The target is ClpS from an unclassified Candidatus Pelagibacter, an adapter protein that delivers substrates to the ATP-dependent Clp protease. The site is a mostly helical surface where hydrophobic side chains lie among acids, lysines and histidines. The binder is an antibody Fv, made of a heavy-chain and a light-chain variable domain.

Target sequence: MNNLLKLPKNIRKKKINAPKKIALYLLNDDFTSMDFVVKILIMYFNKHNHEAEKLMIKVHTYGKALCGIYSLDIGITKRNAVNKYSRDNSYPLKCISKKI

Starting design: VH: EVQLQQSGAELVKPGASVKISCKASGYTFTKASMNWVKQSRGKSLEWIGYIFPVFGYTNYNQRFKGKATLTVDKSSSTAYIQLNSLTSEDSAVYYCARSTLDPEFGMDYWGQGTSVTVSS VL: DIVMTQTTSSLSASLGDRVTISCRASQDISKFLNWYQQKPDGTVKLLLYYASKLQSGVPSRFSGSGSGTDYSLTISNLEPEDIATYYCQQEVGYPFTFGGGTKLEIK

Residues are numbered sequentially along each chain, not by an antibody scheme. At the start, the heavy-chain loop CDR-H2 covers target M34, I57, H60 and T61 and reaches E53. CDR-H3 lies against target E51, L55 and K58 and offers backbone hydrogen bonds to K54. The light chain gathers around target H48 and H50.

Each round makes one or more substitutions in the running best. All the complexes are models, and the binding outcomes are predictions drawn from them rather than measurements.

## Round 1: light-chain Y94

Problem: In CDR-L3, what does light-chain Y94->Q do?

Solution: The variant is predicted to bind more weakly. The tyrosine rests against target H50 and E53 and hydrogen-bonds to both. Glutamine may be a poor stand-in for that ring, but the model cannot place it reliably, so its contacts are unknown. The starting design remains the running best.

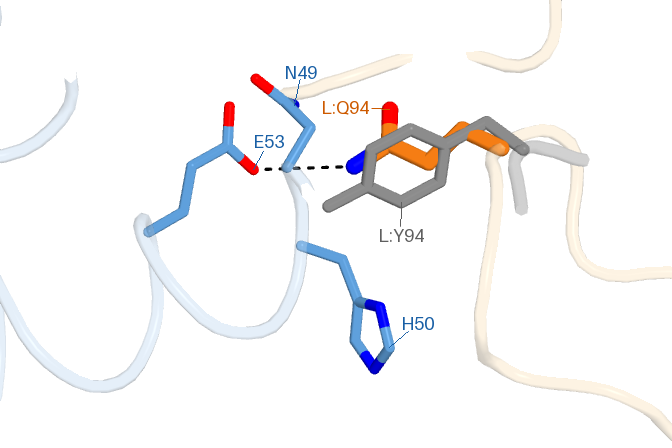
Light-chain Y94->Q, with the old side chain in gray, the new one in orange, and target N49, H50 and E53 in blue. Only one of the repeated predictions is pictured each time, with dashes for its possible hydrogen bonds; the description keeps to bonds found in a majority of the models.

## Round 2: heavy-chain F52 and P103

Problem: How does heavy-chain F52->R/P103->S fare?

Solution: The pair is expected to hurt and is dropped. In CDR-H2, F52 lies on target K54 and I57, while P103 in CDR-H3 meets target E51 and L55. Both nonpolar side chains become polar, but with no trustworthy pose and two changes at once, neither can be singled out.

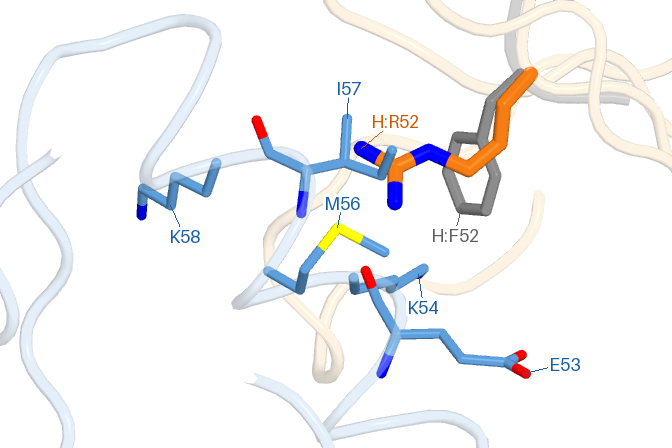
Heavy-chain F52->R, laid onto the earlier design's pose, near target E53, K54 and I57.

## Round 3: heavy-chain Y57

Problem: What follows from heavy-chain Y57->R in CDR-H2?

Solution: This design is predicted to bind far more tightly and becomes the running best. Tyrosine touches and hydrogen-bonds to target E53. Arginine forms salt bridges with both D35 and E53 of the target and lays its long stem against M34 and M56. Pairing with those acids probably outweighs the losses nearby, including the hydrogen bonds to E53 from heavy-chain Y50 and light-chain Y94.

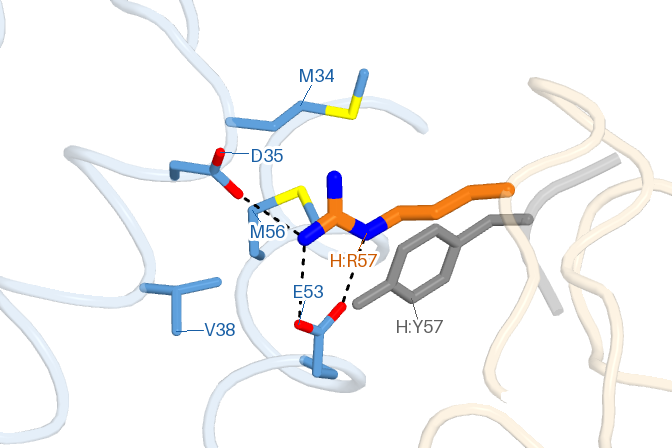
Heavy-chain Y57->R among target M34, D35, V38, E53 and M56.

## Round 4: heavy-chain Y50 and light-chain F32

Problem: What is the effect of heavy-chain Y50->N/light-chain F32->W?

Solution: The modelled interface deteriorates, so neither is kept. In CDR-H2, tyrosine packs against and hydrogen-bonds to target H50, which the shorter asparagine only grazes. In CDR-L1, tryptophan keeps the contacts with target H48 and E51 and adds a hydrogen bond to H48. Either substitution could be responsible.

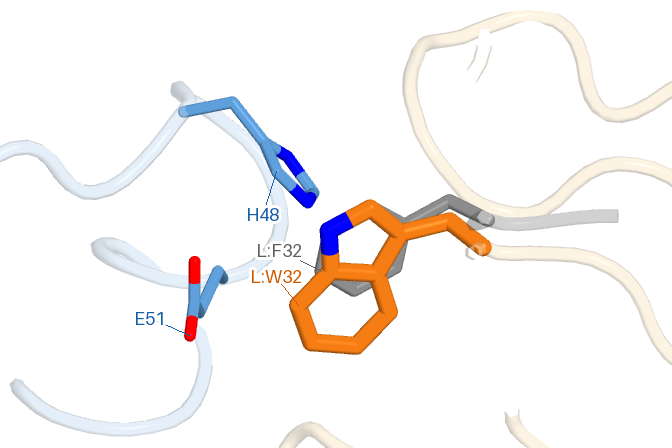
Light-chain F32->W beside target H48 and E51.

## Round 5: heavy-chain F55 and light-chain F32

Problem: Where does heavy-chain F55->H/light-chain F32->V lead?

Solution: By the model, this variant is much less likely to bind. Heavy-chain F55 covers target M34, I57 and H60, and light-chain F32 covers target H48 and E51. A polar ring and a small branched side chain plausibly cover these patches less well, though no dependable pose is available to show it.

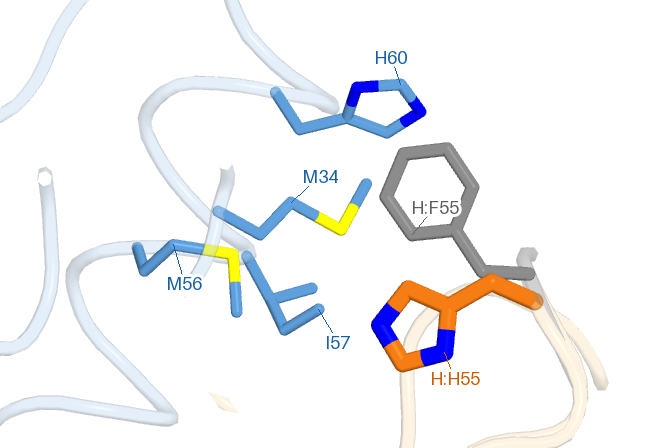
Heavy-chain F55->H with target M34, M56, I57 and H60.

## Round 6: heavy-chain Y50

Problem: What happens with heavy-chain Y50->H alone?

Solution: Predicted binding is about the same, and the running best keeps its tyrosine. The new histidine loses the hydrogen bond to target H50 and only brushes that residue and E53. Meanwhile, heavy-chain N59 and light-chain Y94 gain hydrogen bonds to target E53, which may compensate.

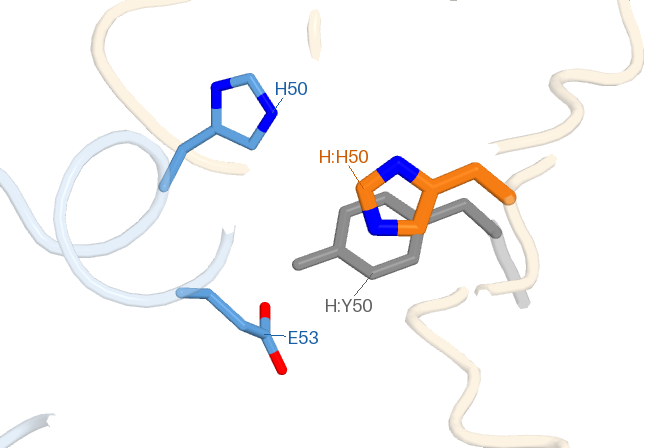
Heavy-chain Y50->H next to target H50 and E53.

## Round 7: light-chain F96

Problem: Light-chain F96->Y adds a hydroxyl in CDR-L3. What is the result?

Solution: The substitution is predicted to weaken binding. Either ring touches target H50, but with tyrosine here, that histidine loses its hydrogen bonds to heavy-chain Y50 and light-chain Y94 and gains one to the backbone of light-chain E91. The extra bulk and polarity seem to unsettle the arrangement around it.

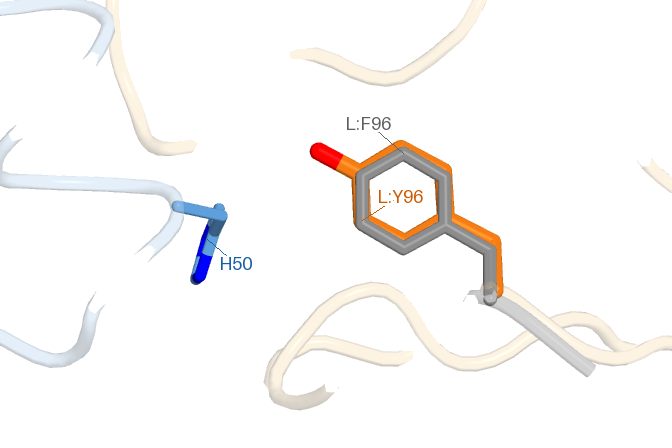
Light-chain F96->Y beside target H50.

## Round 8: light-chain F96

Problem: How does light-chain F96->L compare with the running best?

Solution: The modelled interface improves, and leucine is carried forward. It still contacts target H50, although heavy-chain Y50 loses its hydrogen bond there. Elsewhere, light-chain E91 gains a salt bridge with target K54, light-chain S30 reaches target H48, and heavy-chain L101 reaches target T61. A smaller hydrophobic side chain may let the surrounding loops settle closer.

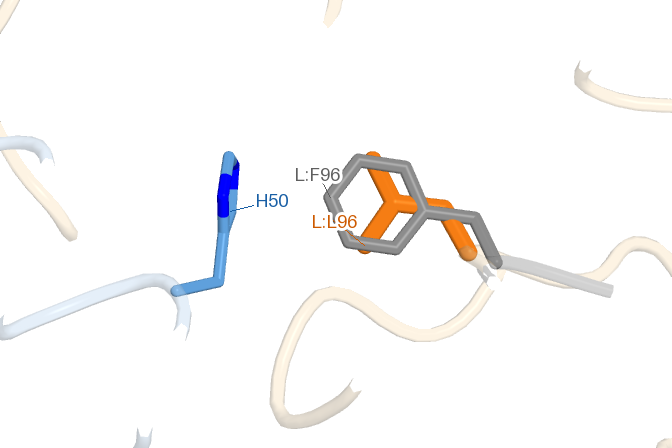
Light-chain F96->L beside target H50.

## Round 9: heavy-chain P103

Problem: In CDR-H3, what comes of heavy-chain P103->L?

Solution: Much weaker binding is predicted, so proline stays. Leucine keeps proline's contacts with target E51 and L55 and adds K54, while heavy-chain V54 loses touch with target T61. These contacts do not explain so large a drop. One possibility is that proline's rigid ring helps hold the loop in shape.

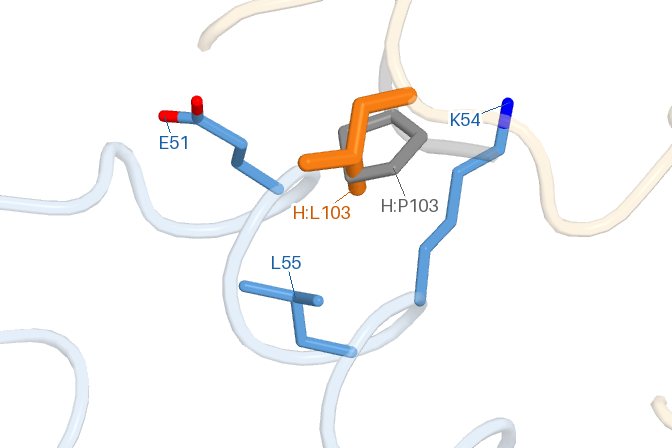
Heavy-chain P103->L with target E51, K54 and L55.

## Round 10: heavy-chain R57

Problem: What does heavy-chain R57->M do to the design?

Solution: It is expected to hurt badly. Methionine still lies against target M56, but it gives up M34 and cannot form the salt bridges with D35 and E53. Since both tyrosine and methionine fall well short of arginine, positive charge is the likely asset at this position.

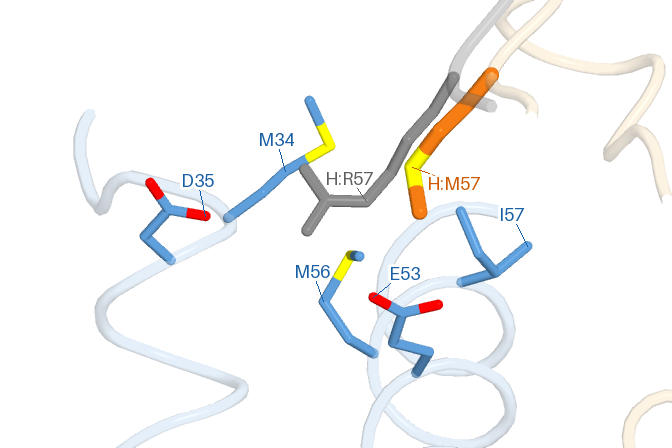
Heavy-chain R57->M among target M34, D35, E53 and M56.

## Round 11: heavy-chain L101

Problem: How does the interface respond to heavy-chain L101->E in CDR-H3?

Solution: In the model it deteriorates sharply. Leucine sits against target I57, K58 and T61. Glutamate touches I57, K58 and Y62 but forms no salt bridge with the lysine. The likely cost is a charge pressed against a largely nonpolar surface without a partner.

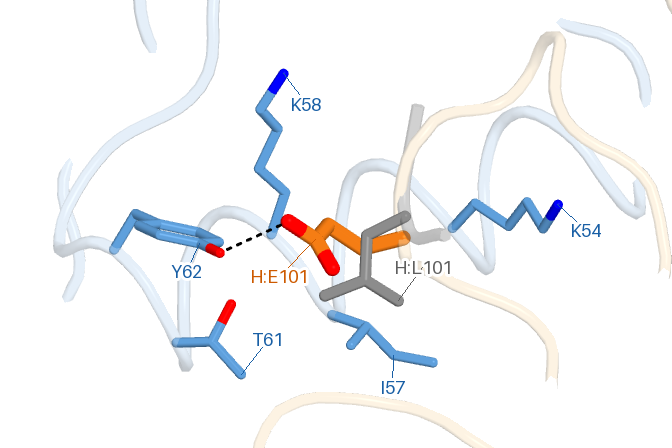
Heavy-chain L101->E near target I57, K58, T61 and Y62.

## Round 12: heavy-chain F105 and light-chain Y94

Problem: Heavy-chain F105->K/light-chain Y94->D trades two aromatic rings for charges. What happens?

Solution: The pair is predicted to strengthen binding, and both join the running best. In CDR-H3, lysine keeps the backbone hydrogen bond to target K54. Aspartate still touches target H50 but gives up tyrosine's hydrogen bond to it and the contacts with N49 and E53. Target H50 now hydrogen-bonds to heavy-chain Y50 and the backbone of light-chain G93. That rearrangement may be the benefit, but the credit cannot be divided between the substitutions.

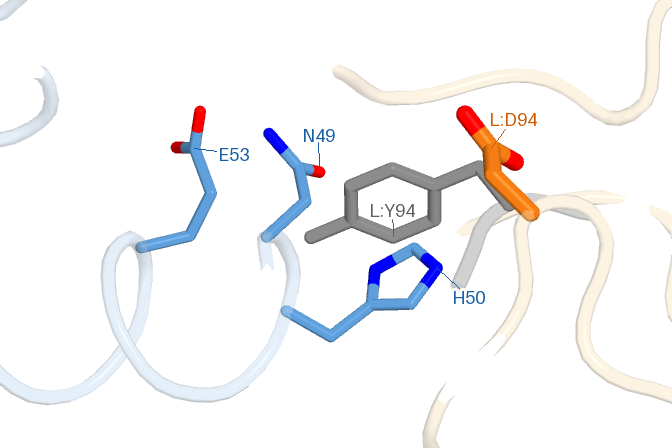
Light-chain Y94->D with target N49, H50 and E53.

## Round 13: light-chain G93

Problem: What is the effect of a methyl group added to CDR-L3 by light-chain G93->A?

Solution: The model makes this design less likely to bind. Glycine's backbone hydrogen bond to target H50 disappears, alanine finds no lasting contact, and neighboring light-chain D94 also loses the histidine. Glycine may permit a backbone shape that alanine disfavors.

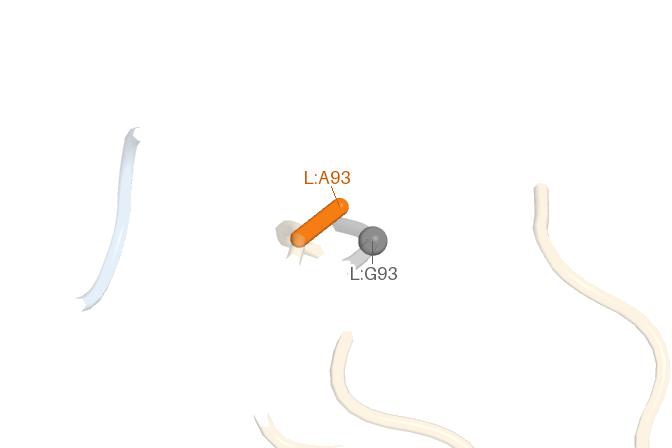
Light-chain G93->A, with no target residue near enough to draw.

## Round 14: heavy-chain T30 and F52

Problem: How does heavy-chain T30->D/F52->Y turn out?

Solution: It is predicted to bind more weakly and is set aside. Position 30 in CDR-H1 only skims target T61 with either residue. At position 52, phenylalanine contacts target E53, K54 and I57, whereas tyrosine retains just I57. That makes tyrosine the likelier cause, though the aspartate is not tested separately.

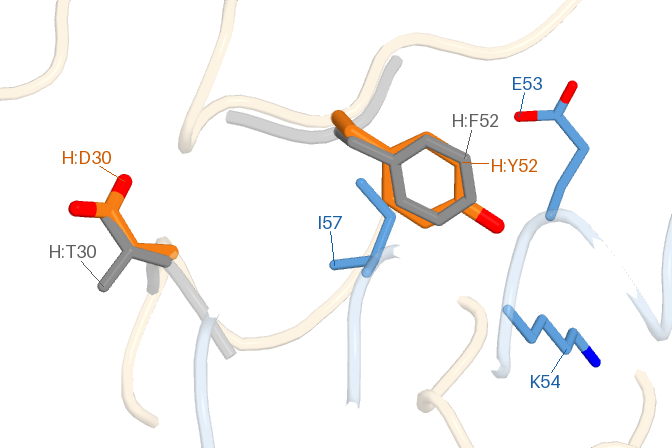
Heavy-chain T30->D/F52->Y with target E53, K54 and I57.

## Round 15: heavy-chain F52

Problem: What does heavy-chain F52->H do on its own?

Solution: The substitution is predicted to weaken binding greatly. Histidine keeps target I57 but loses E53 and K54, and nearby heavy-chain V54 comes away from target I57 and T61. The smaller, more polar ring appears to loosen CDR-H2 packing beyond its own position.

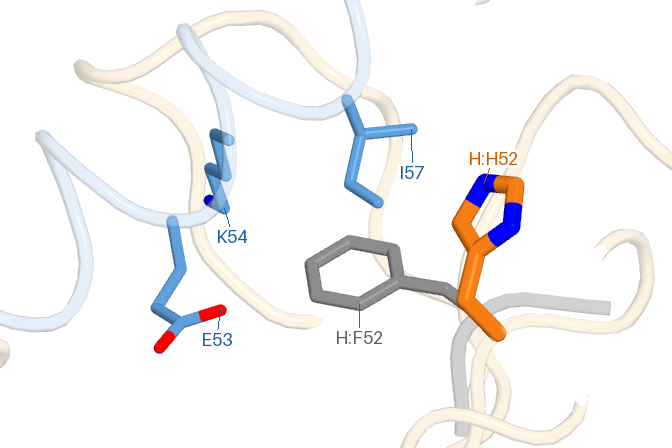
Heavy-chain F52->H near target E53, K54 and I57.

## Round 16: light-chain D94

Problem: Light-chain D94->F puts a ring back in CDR-L3. How does it fare?

Solution: It is expected to hurt, and aspartate stays. Phenylalanine touches more of the target, adding N49 and E53 to H50. However, target H50 loses its hydrogen bonds to heavy-chain Y50 and light-chain G93, which suggests that those bonds are worth more here than broader packing.

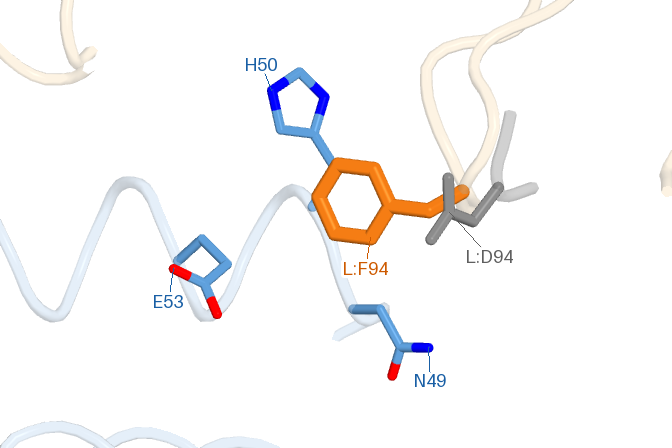
Light-chain D94->F with target N49, H50 and E53.

## Round 17: light-chain G93 and L96

Problem: What follows from light-chain G93->D/L96->G?

Solution: The modelled interface deteriorates severely. The backbone hydrogen bond from G93 and the packing from L96, both to target H50, are gone, and neither replacement holds a stable contact. The salt bridge between light-chain E91 and target K54 also breaks. Both substitutions may contribute, in unknown shares.

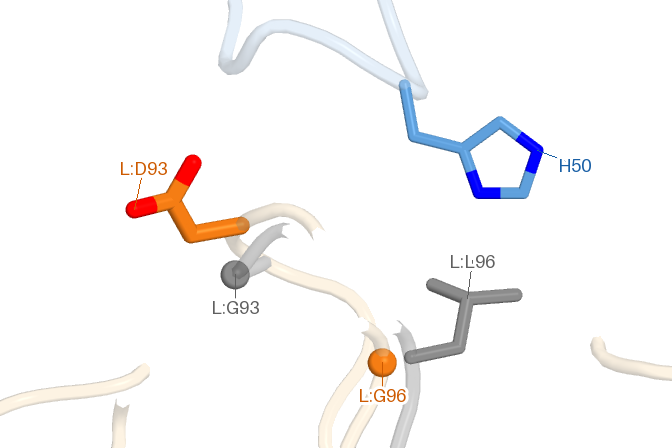
Light-chain G93->D/L96->G near target H50.

## Round 18: heavy-chain F52

Problem: What happens when heavy-chain F52->L swaps the ring for a branched hydrophobic side chain?

Solution: The variant is far less likely to bind, by the model, and phenylalanine stays. Leucine reaches target I57 but misses E53 and K54, just as tyrosine and histidine do. Hydrophobicity alone seems insufficient, and the size and flat shape of the phenyl ring probably matter too.

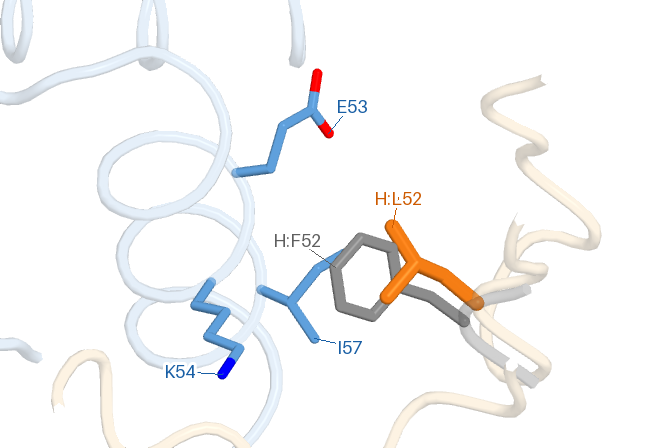
Heavy-chain F52->L beside target E53, K54 and I57.

## What the target wants

The best design overall comes from round 12. It carries heavy-chain Y57->R/F105->K and light-chain Y94->D/F96->L, has a confidently modelled interface, and is predicted to bind far more tightly than the start.

Final design: VH: EVQLQQSGAELVKPGASVKISCKASGYTFTKASMNWVKQSRGKSLEWIGYIFPVFGRTNYNQRFKGKATLTVDKSSSTAYIQLNSLTSEDSAVYYCARSTLDPEKGMDYWGQGTSVTVSS VL: DIVMTQTTSSLSASLGDRVTISCRASQDISKFLNWYQQKPDGTVKLLLYYASKLQSGVPSRFSGSGSGTDYSLTISNLEPEDIATYYCQQEVGDPLTFGGGTKLEIK

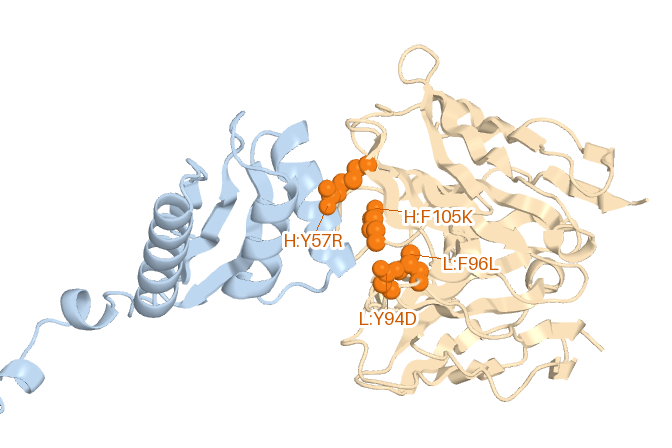
The whole final complex, with the target in pale blue, the binder in pale orange and the side chains that differ from the start as orange spheres.

The predictions favor a long, positive side chain at heavy-chain 57, where arginine bridges target D35 and E53. Around target I57 they favor nonpolar packing: phenylalanine at heavy-chain 52, leucine at 101 and probably phenylalanine at 55, which is changed only as part of a pair. In CDR-H3, proline is preferred at 103, while 105 meets target K54 through its backbone and accepts lysine.

Around target H50, the model prefers a compact CDR-L3, with glycine at light-chain 93, leucine at 96 and aspartate at 94, the last seen only alongside heavy-chain K105. Heavy-chain 50 tolerates either tyrosine or histidine.

The predictions argue against removing the charge at heavy-chain 57, placing an acid at heavy-chain 101, replacing heavy-chain F52 or P103, and enlarging light-chain G93. They also warn against judging a side chain by how much it touches, since heavy-chain L103 and light-chain F94 each reach more of the target and are still predicted to weaken binding.